Swapping side chains on a nanobody against a DUF4253 protein

The target was a DUF4253 domain-containing protein from Bacillales.

Target sequence: MNREERRKRLEELLKERKMKENKLEAERRIAEMLALFPDQANVEILDDKESDRVENEMTEVFPFAWYGRIDWNQWSNKMIIANEDIADIPAIISSLNIDNAIPVYLIVGIYKYPLAKTSLPAVLDNIEEVMSMGADQYIYCPLSKYVIEFSHDDIITLGWL

Starting nanobody, numbered sequentially rather than by an antibody scheme: QVQLQESGGGLVQAGESLRLSCAASGGTSSLYIMGWFRQAPGKEREFVASILVSSGKTYAMDFVKGRFTISRDNSKNTLYLQMNSLKPEDTAVYYCAAITVDNVNKGGPFYGYWGQGTQVTVSS

Co-folded model of the target and the binder:
């Protein structure tokens, strides 16, 4: 085996090792998302393509700043929610005449974790575990056209179109 | 069937106050959320404030923050909107609206009951 053949073989082996490491990391992140929900029967974990598509849509619809959070100064349809009022979020959405029964996407780190699709109550019932993931978390409902941002500064903002 | 009747509107000068009332009757034990909406001529109806019947917690838009207060008299089934420091841009028809537990159970969290509206006109 000449020098070029040995180099090509090494490159292929390194590529194969990186692919295996990437698969293990992806599987680990799926497991971390599922672990947020004790009852997994109504939780769908999206693949990377669908996760990216939904995240791209959210970041195009709402005025995300370069630092990765929504610039709420550019958005009038918003309401800050006190931490003690998290359990009332479904009722607050209803009071805006917005359907709160449509499944939502949970985003715990934009472009870092696969999204979870589940019910709004399922996310809120597990909010303590959700808030421990990453810096900022989002509950996004494209069909009902609202988003909830849980910032690392413990500020909760509901925004709607 | 819940029925809602607003009252208390009128013509006032900027800076003055009004208190709107909404009397609820019929099936009122099933009230879940009550709210105030308003509609200015040529504009869409917009949310003003709401109250969660069971807890008494209230939520309001920023444009009325510190000026309007929503409240409810539990014994009279009457919703109030106290409107202070009124501005000409508050001129609108104000509607009382309600969501019942039956509305939620039967297919929607949407307001199923609306009053006829009461006119508020604020002159400069």

All structures, and all judgments of whether a swap helped, hurt or preserved binding, were computed rather than measured.

The first round paired I99T and F110L in the binder's CDR3. I99 had rested against target S94, and F110 against target N97, I98 and D99. Together the swaps sharply decreased predicted affinity. The nanobody docked differently, with T99 lacking a stable partner and L110 lying against target L34 and I45, its backbone hydrogen-bonded to that of V43. Trimming two hydrophobic side chains may have undermined the original pose, and the starting design was kept.

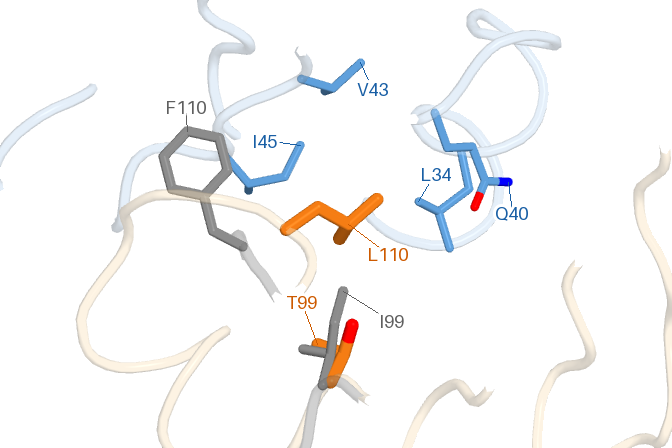
I99T and F110L with target L34, Q40, V43 and I45, the old binder laid onto the new pose, with old side chains gray, new ones orange and target residues blue. Each close-up shows one of several predicted models, with close polar atoms joined by dashes; the text goes by what most predictions agree on, which may be fewer bonds.

Round two tried I99L and P109Y, also in CDR3. Both old residues touched target S94, and the proline also met D99. The predicted change in binding was a gain. L99 only grazed S94, but Y109 lay along target loop residues D99, N100 and A101, and the binder's framework F37 picked up target L96 and N97. A broad ring covering more of the loop was a plausible cause, although neither swap was tested alone. Both were carried forward.

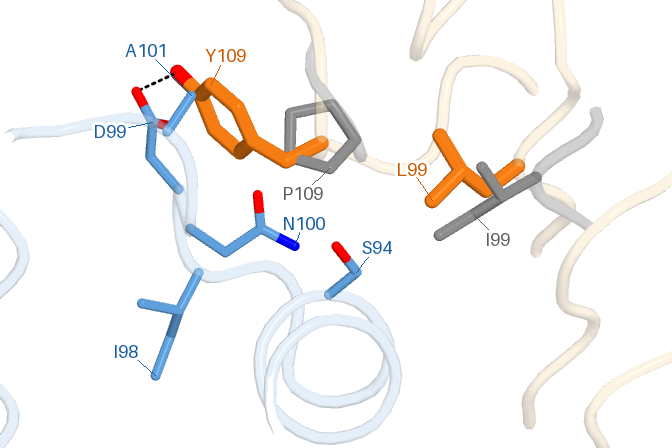
I99L and P109Y with target S94, I98, D99, N100 and A101.

Next came Y111V in CDR3. The tyrosine sat against target S95 and N97, hydrogen-bonding to the S95 backbone and, through its own backbone, to N97. Judged against the best design so far, the swap gave much poorer predicted binding. Valine kept only a contact with S95. Binder F37 let go of N97, and binder F47 and S50 of S95, while binder Y32 gained target D88 and A91, and K57 a salt bridge to target E84. The tyrosine apparently helped seat its neighbours, and it stayed.

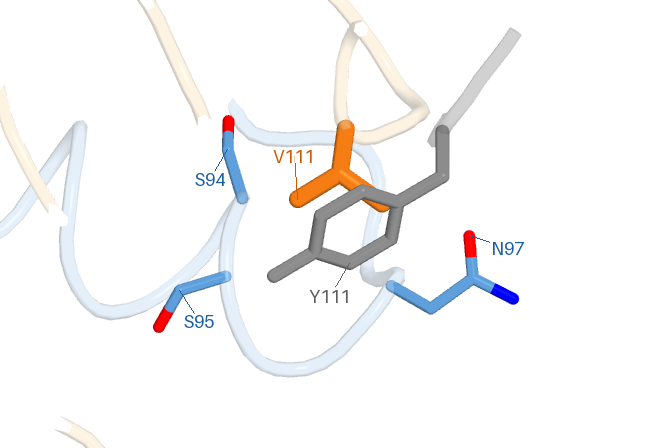
Y111V with target S94, S95 and N97.

Round four combined I33V in CDR1 with Y59R in CDR2. I33 lay on A91 and S95 of the target helix, while Y59 covered target M79 and I92 and by now hydrogen-bonded to D88. Once the pair was introduced, the modelled interaction weakened greatly, and no reliable pose emerged. A charge beside two hydrophobic residues could have been responsible, as could a shorter side chain on the helix.

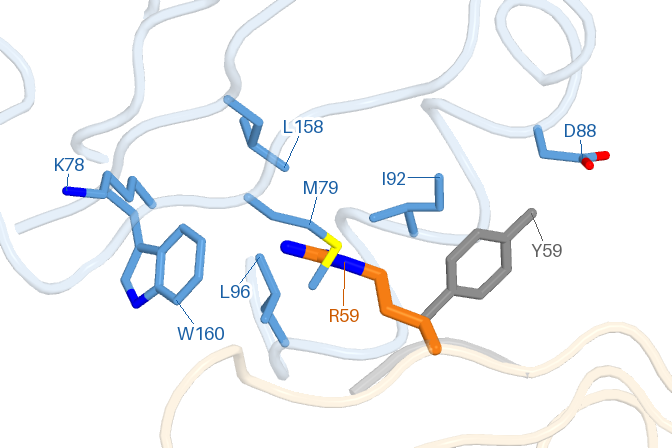
Y59R laid onto the earlier design's pose, with target residues including M79, D88, I92 and W160.

Y32T and Y109E followed. Binder Y32, in CDR1, only brushed target A91, whereas Y109 covered target D99, N100 and A101. Taken together, the swaps appeared to disfavor binding in the model, and neither was kept. T32 held no lasting contact and E109 just skimmed target N97, although binder F110 gained a contact with target S94 and a backbone hydrogen bond to N97. Glutamate may have been a poor neighbour for the acidic D99, but its effect could not be separated from that of Y32T.

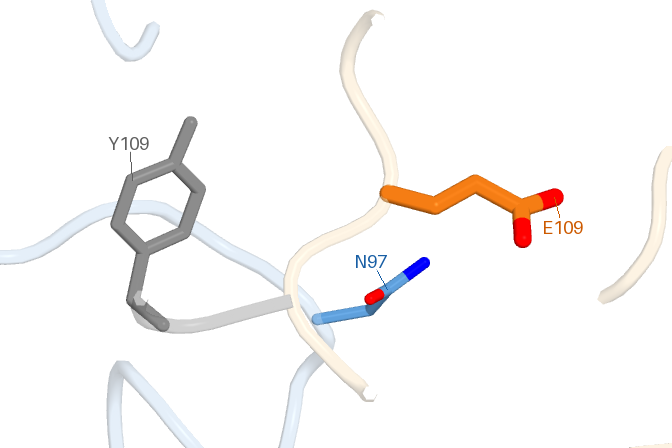
Y109E with target N97, the old binder laid onto the new pose.

Round six made G108R, at a CDR3 glycine with no persistent target contact. This swap increased the binder's predicted affinity. The arginine found no steady partner either, so the contacts did not explain the gain. It may have restricted a flexible loop, or added a useful positive charge toward a site with several acidic residues. G108R joined I99L and P109Y in the best design so far.

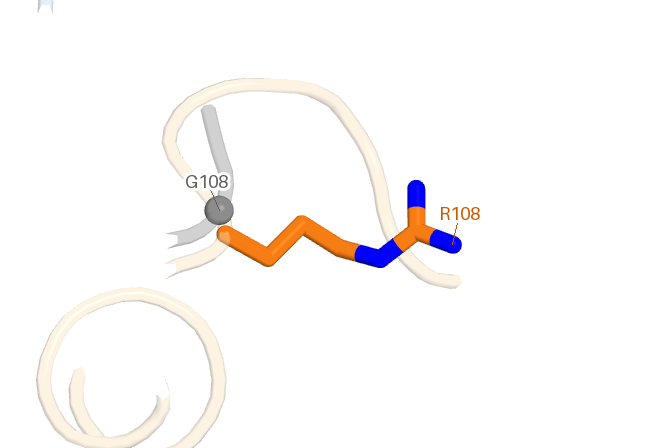
G108R, with no target residue close enough to be drawn.

Round seven paired Y59K with F110Y. Binder Y59 still engaged target M79, I92 and D88, and F110 rested on target N97 and D99. The predicted result was a large loss of binding, and the nanobody could not be placed with confidence. Lysine probably suited the hydrophobic patch poorly, though the added hydroxyl at position 110 could also have interfered.

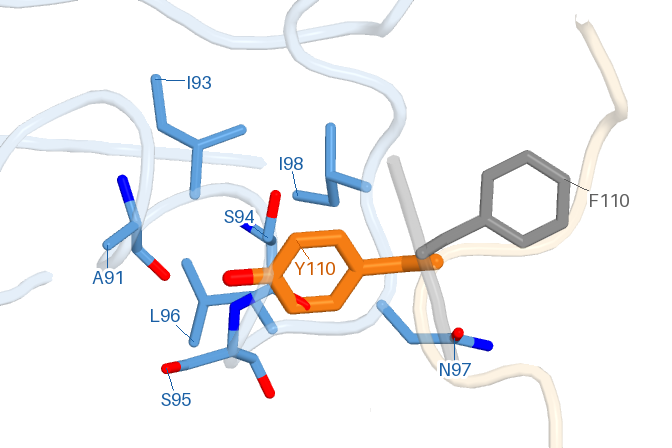
F110Y laid onto the earlier design's pose, with target residues including S94, S95, N97 and I98.

Y59A and Y111Q then replaced two binder tyrosines, the first contacting target M79, I92 and D88, the second target S95 and N97. Compared with the best design so far, the pair greatly diminished predicted binding. There was no trustworthy complex to inspect. Removing both rings presumably cost packing at two parts of the site, though this round could not apportion the loss.

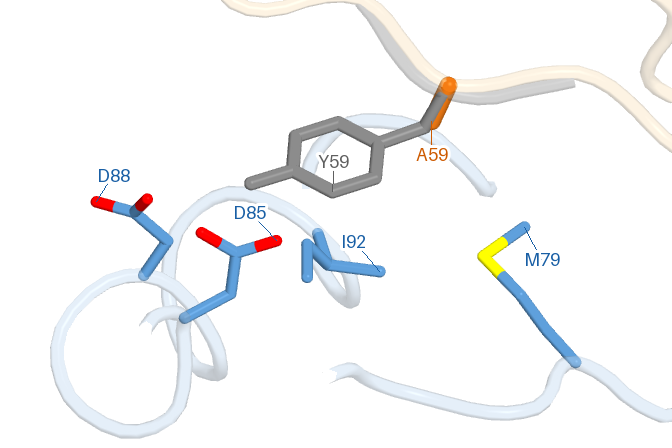
Y59A laid onto the earlier design's pose, with target M79, D85, D88 and I92.

Round nine tested I33M alone, where the binder's isoleucine met target A91 and S95. With methionine in place, the modelled interaction became far weaker, and the docking was uncertain. Since both side chains are hydrophobic, shape was the likelier issue. Small residues let a partner come close to a helix, and a compact, branched isoleucine may have fitted that space better than a longer, flexible chain.

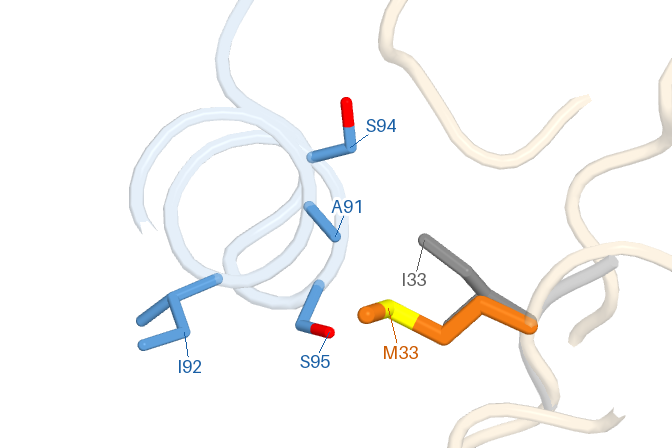
I33M laid onto the earlier design's pose, with target A91, I92, S94 and S95.

Y109W came next. In the best design so far, Y109 lay against target N100 and A101, with its backbone hydrogen-bonded to target S94. On its own, the swap appeared roughly neutral for predicted binding. Tryptophan reproduced the same packing and hydrogen bond, suggesting that either aromatic face could cover this loop and that the extra bulk added little. The tyrosine was retained.

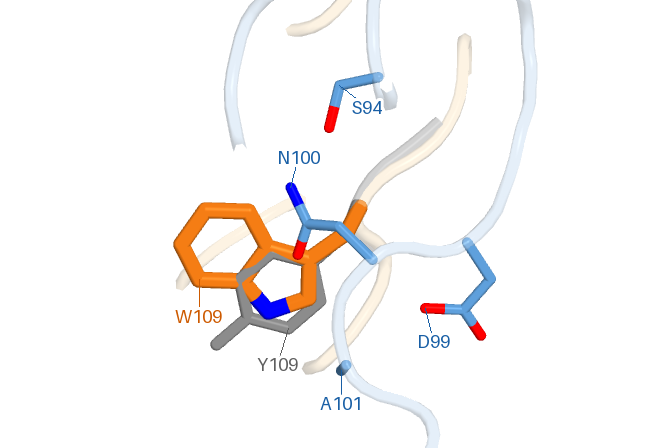
Y109W with target S94, D99, N100 and A101.

Round eleven made Y59L, replacing the binder ring that covered target M79 and I92 and hydrogen-bonded to D88. The swap left predicted affinity about where it was. Leucine kept both hydrophobic contacts but gave up the hydrogen bond, and binder L52 came away from target D88 and A91. This suggested that nonpolar cover of M79 and I92 mattered more than the hydroxyl. With no clear gain, Y59 remained.

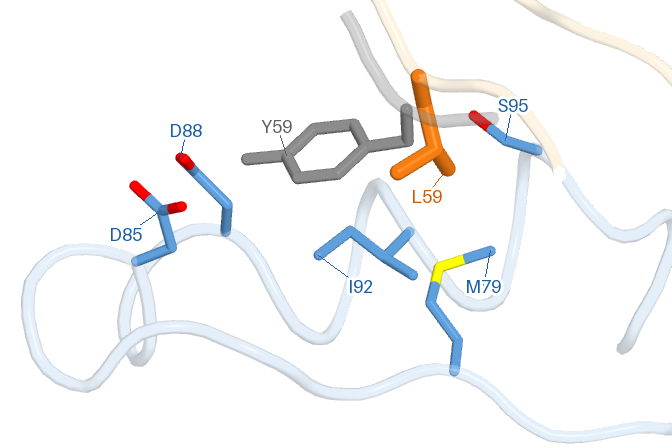
Y59L with target M79, D85, D88, I92 and S95.

Y32F then removed the hydroxyl from the CDR1 tyrosine that lightly touched target A91. The computed effect on binding was a steep decline. F32 made no stable contact, and binder L52 lost target D88. These small changes did not explain so large an effect, particularly as the same L52 contact had been lost harmlessly with Y59L. The hydroxyl might have supported the binder's own loop structure, but that was conjecture.

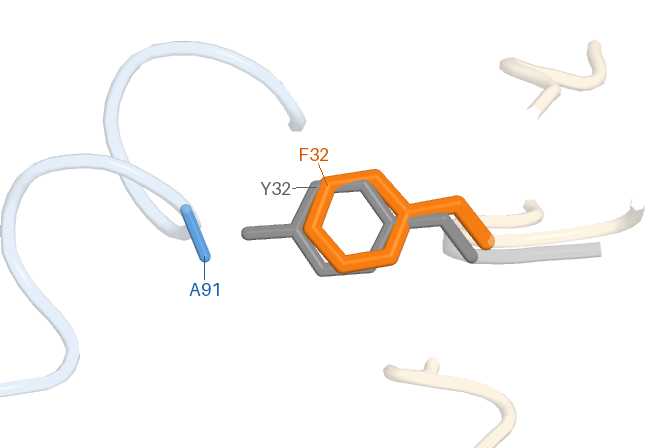
Y32F with target A91.

Round thirteen took Y59A by itself, cutting back the binder side chain that met target M79, I92 and D88. Against the best design so far, it conferred far weaker predicted binding and yielded no dependable pose. Leucine had also lacked the ring and hydroxyl and was tolerated, so the likely difference was bulk. A lone methyl group was probably too small to cover the hydrophobic patch.

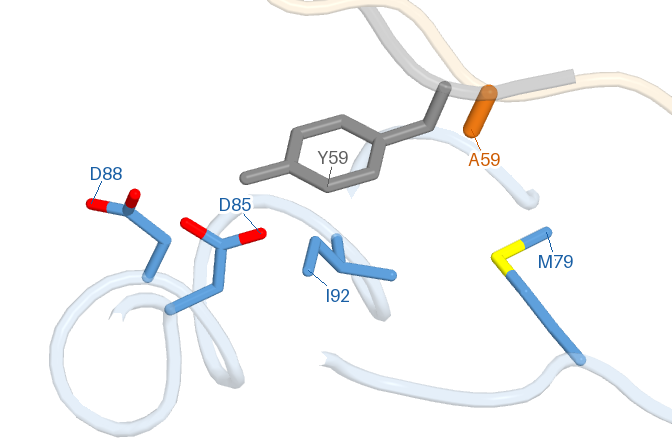
Y59A with target M79, D85, D88 and I92.

Y111M returned to the CDR3 tyrosine that packed and hydrogen-bonded at target S95 and N97. Once it was introduced, the predicted interaction weakened severely, leaving no convincing placement. Methionine offers more reach than valine, but neither has a flat ring or a hydroxyl, so hydrophobicity alone seemed insufficient where the target helix runs into the loop.

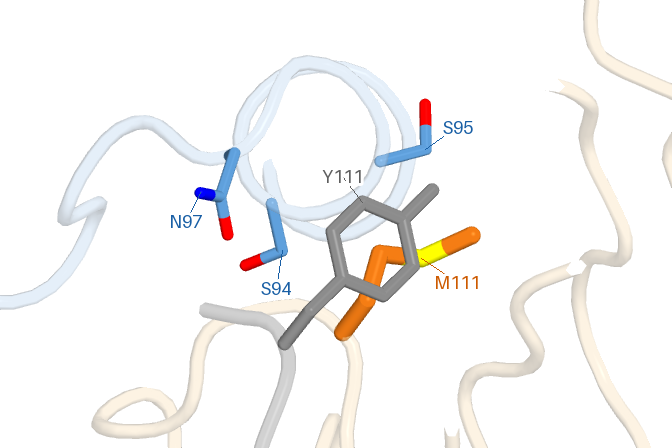
Y111M with target S94, S95 and N97.

Round fifteen tried L52F in CDR2, where the leucine leaned on target D88 and A91. Taken alone, the swap appeared strongly unfavorable to modelled binding. Phenylalanine contacted A91 and I92 instead, and binder Y59 lost its hydrogen bond to D88. Because Y59L had managed without that bond, its loss was unlikely to be the whole story. The larger ring may have crowded the helix near I92, where Y59 already sat.

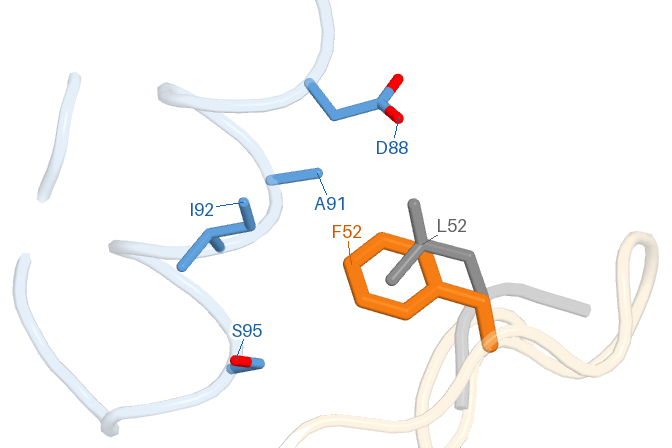
L52F with target D88, A91, I92 and S95.

Y111N put a small amide in place of the binder ring lying against target S95 and N97. The swap greatly lowered predicted affinity, and no pose could be assigned reliably. Asparagine can form hydrogen bonds, but it probably lacked both the reach to the S95 backbone and the packing surface of tyrosine.

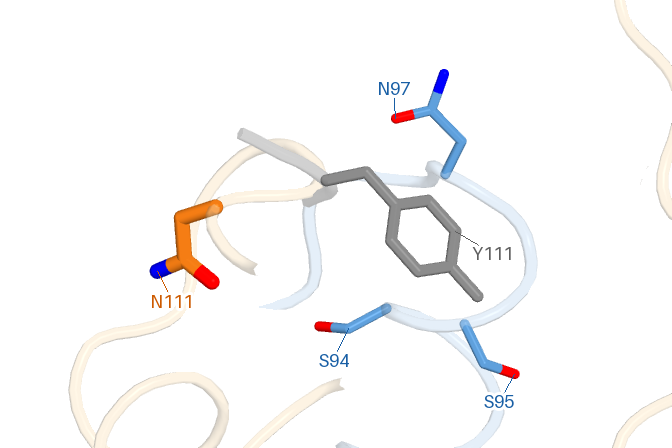
Y111N with target S94, S95 and N97.

Round seventeen combined Y59K and Y111R, at the binder tyrosines facing target M79, I92 and D88 in one case and S95 and N97 in the other. The predicted change in binding was a large drop, with no credible complex. Long, charged chains were presumably poor substitutes for closely packed rings, even with the acidic D88 near position 59, although neither swap was isolated.

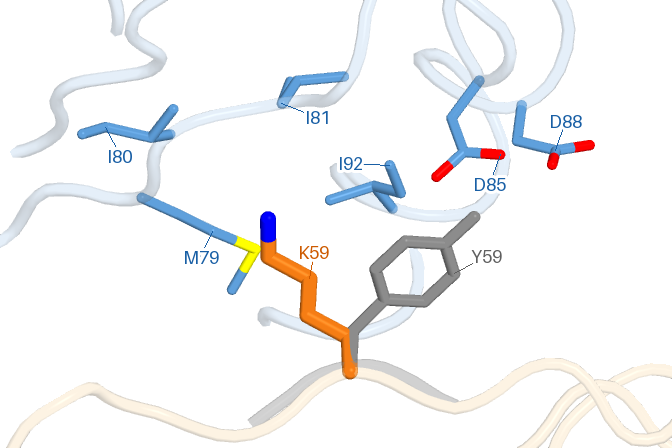
Y59K laid onto the earlier design's pose, with target residues including M79, D85, D88 and I92.

The best design overall was the one from round six, carrying I99L, G108R and P109Y. It was predicted to bind far better than the starting nanobody, and its interface was modelled with confidence.

Final sequence: QVQLQESGGGLVQAGESLRLSCAASGGTSSLYIMGWFRQAPGKEREFVASILVSSGKTYAMDFVKGRFTISRDNSKNTLYLQMNSLKPEDTAVYYCAALTVDNVNKGRYFYGYWGQGTQVTVSS

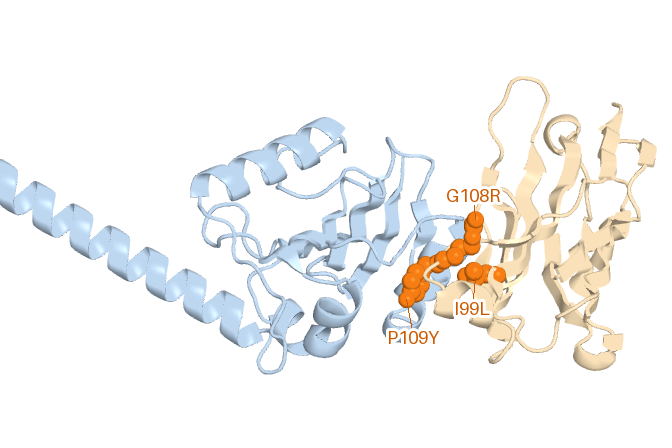
The whole final complex, with the target pale blue, the binder pale orange and the side chains that differ from the start as orange spheres.

The predictions favored a binder that covered the target helix from D88 to L96, the neighbouring strand residue M79 and the loop from N97 to A101. Binder position 111 wanted tyrosine, probably for its combination of ring and hydroxyl, since valine, methionine and asparagine each fell far short. Position 59 wanted a sizeable hydrophobic side chain over target M79 and I92, with tyrosine or leucine serving. Along the helix, isoleucine was preferred to methionine at 33, and leucine to phenylalanine at 52. Tyrosine or tryptophan suited 109, alongside leucine at 99, while arginine at 108 and tyrosine at 32 were favored for reasons the contacts did not reveal.

Binder F110 lay on the target loop but was only ever changed in pairs. Other binder residues contributed contacts without being tested: K57 made salt bridges to target D85 and D88, S50 hydrogen-bonded to target S95, and framework F37, F47, M61 and W114 added packing. The predictions argued against replacing Y111, shrinking position 59 to alanine, lengthening or enlarging the side chains at 33 and 52, and removing the Y32 hydroxyl. More tentatively, since the evidence came from paired swaps, they also disfavored charged residues at 59, 109 and 111.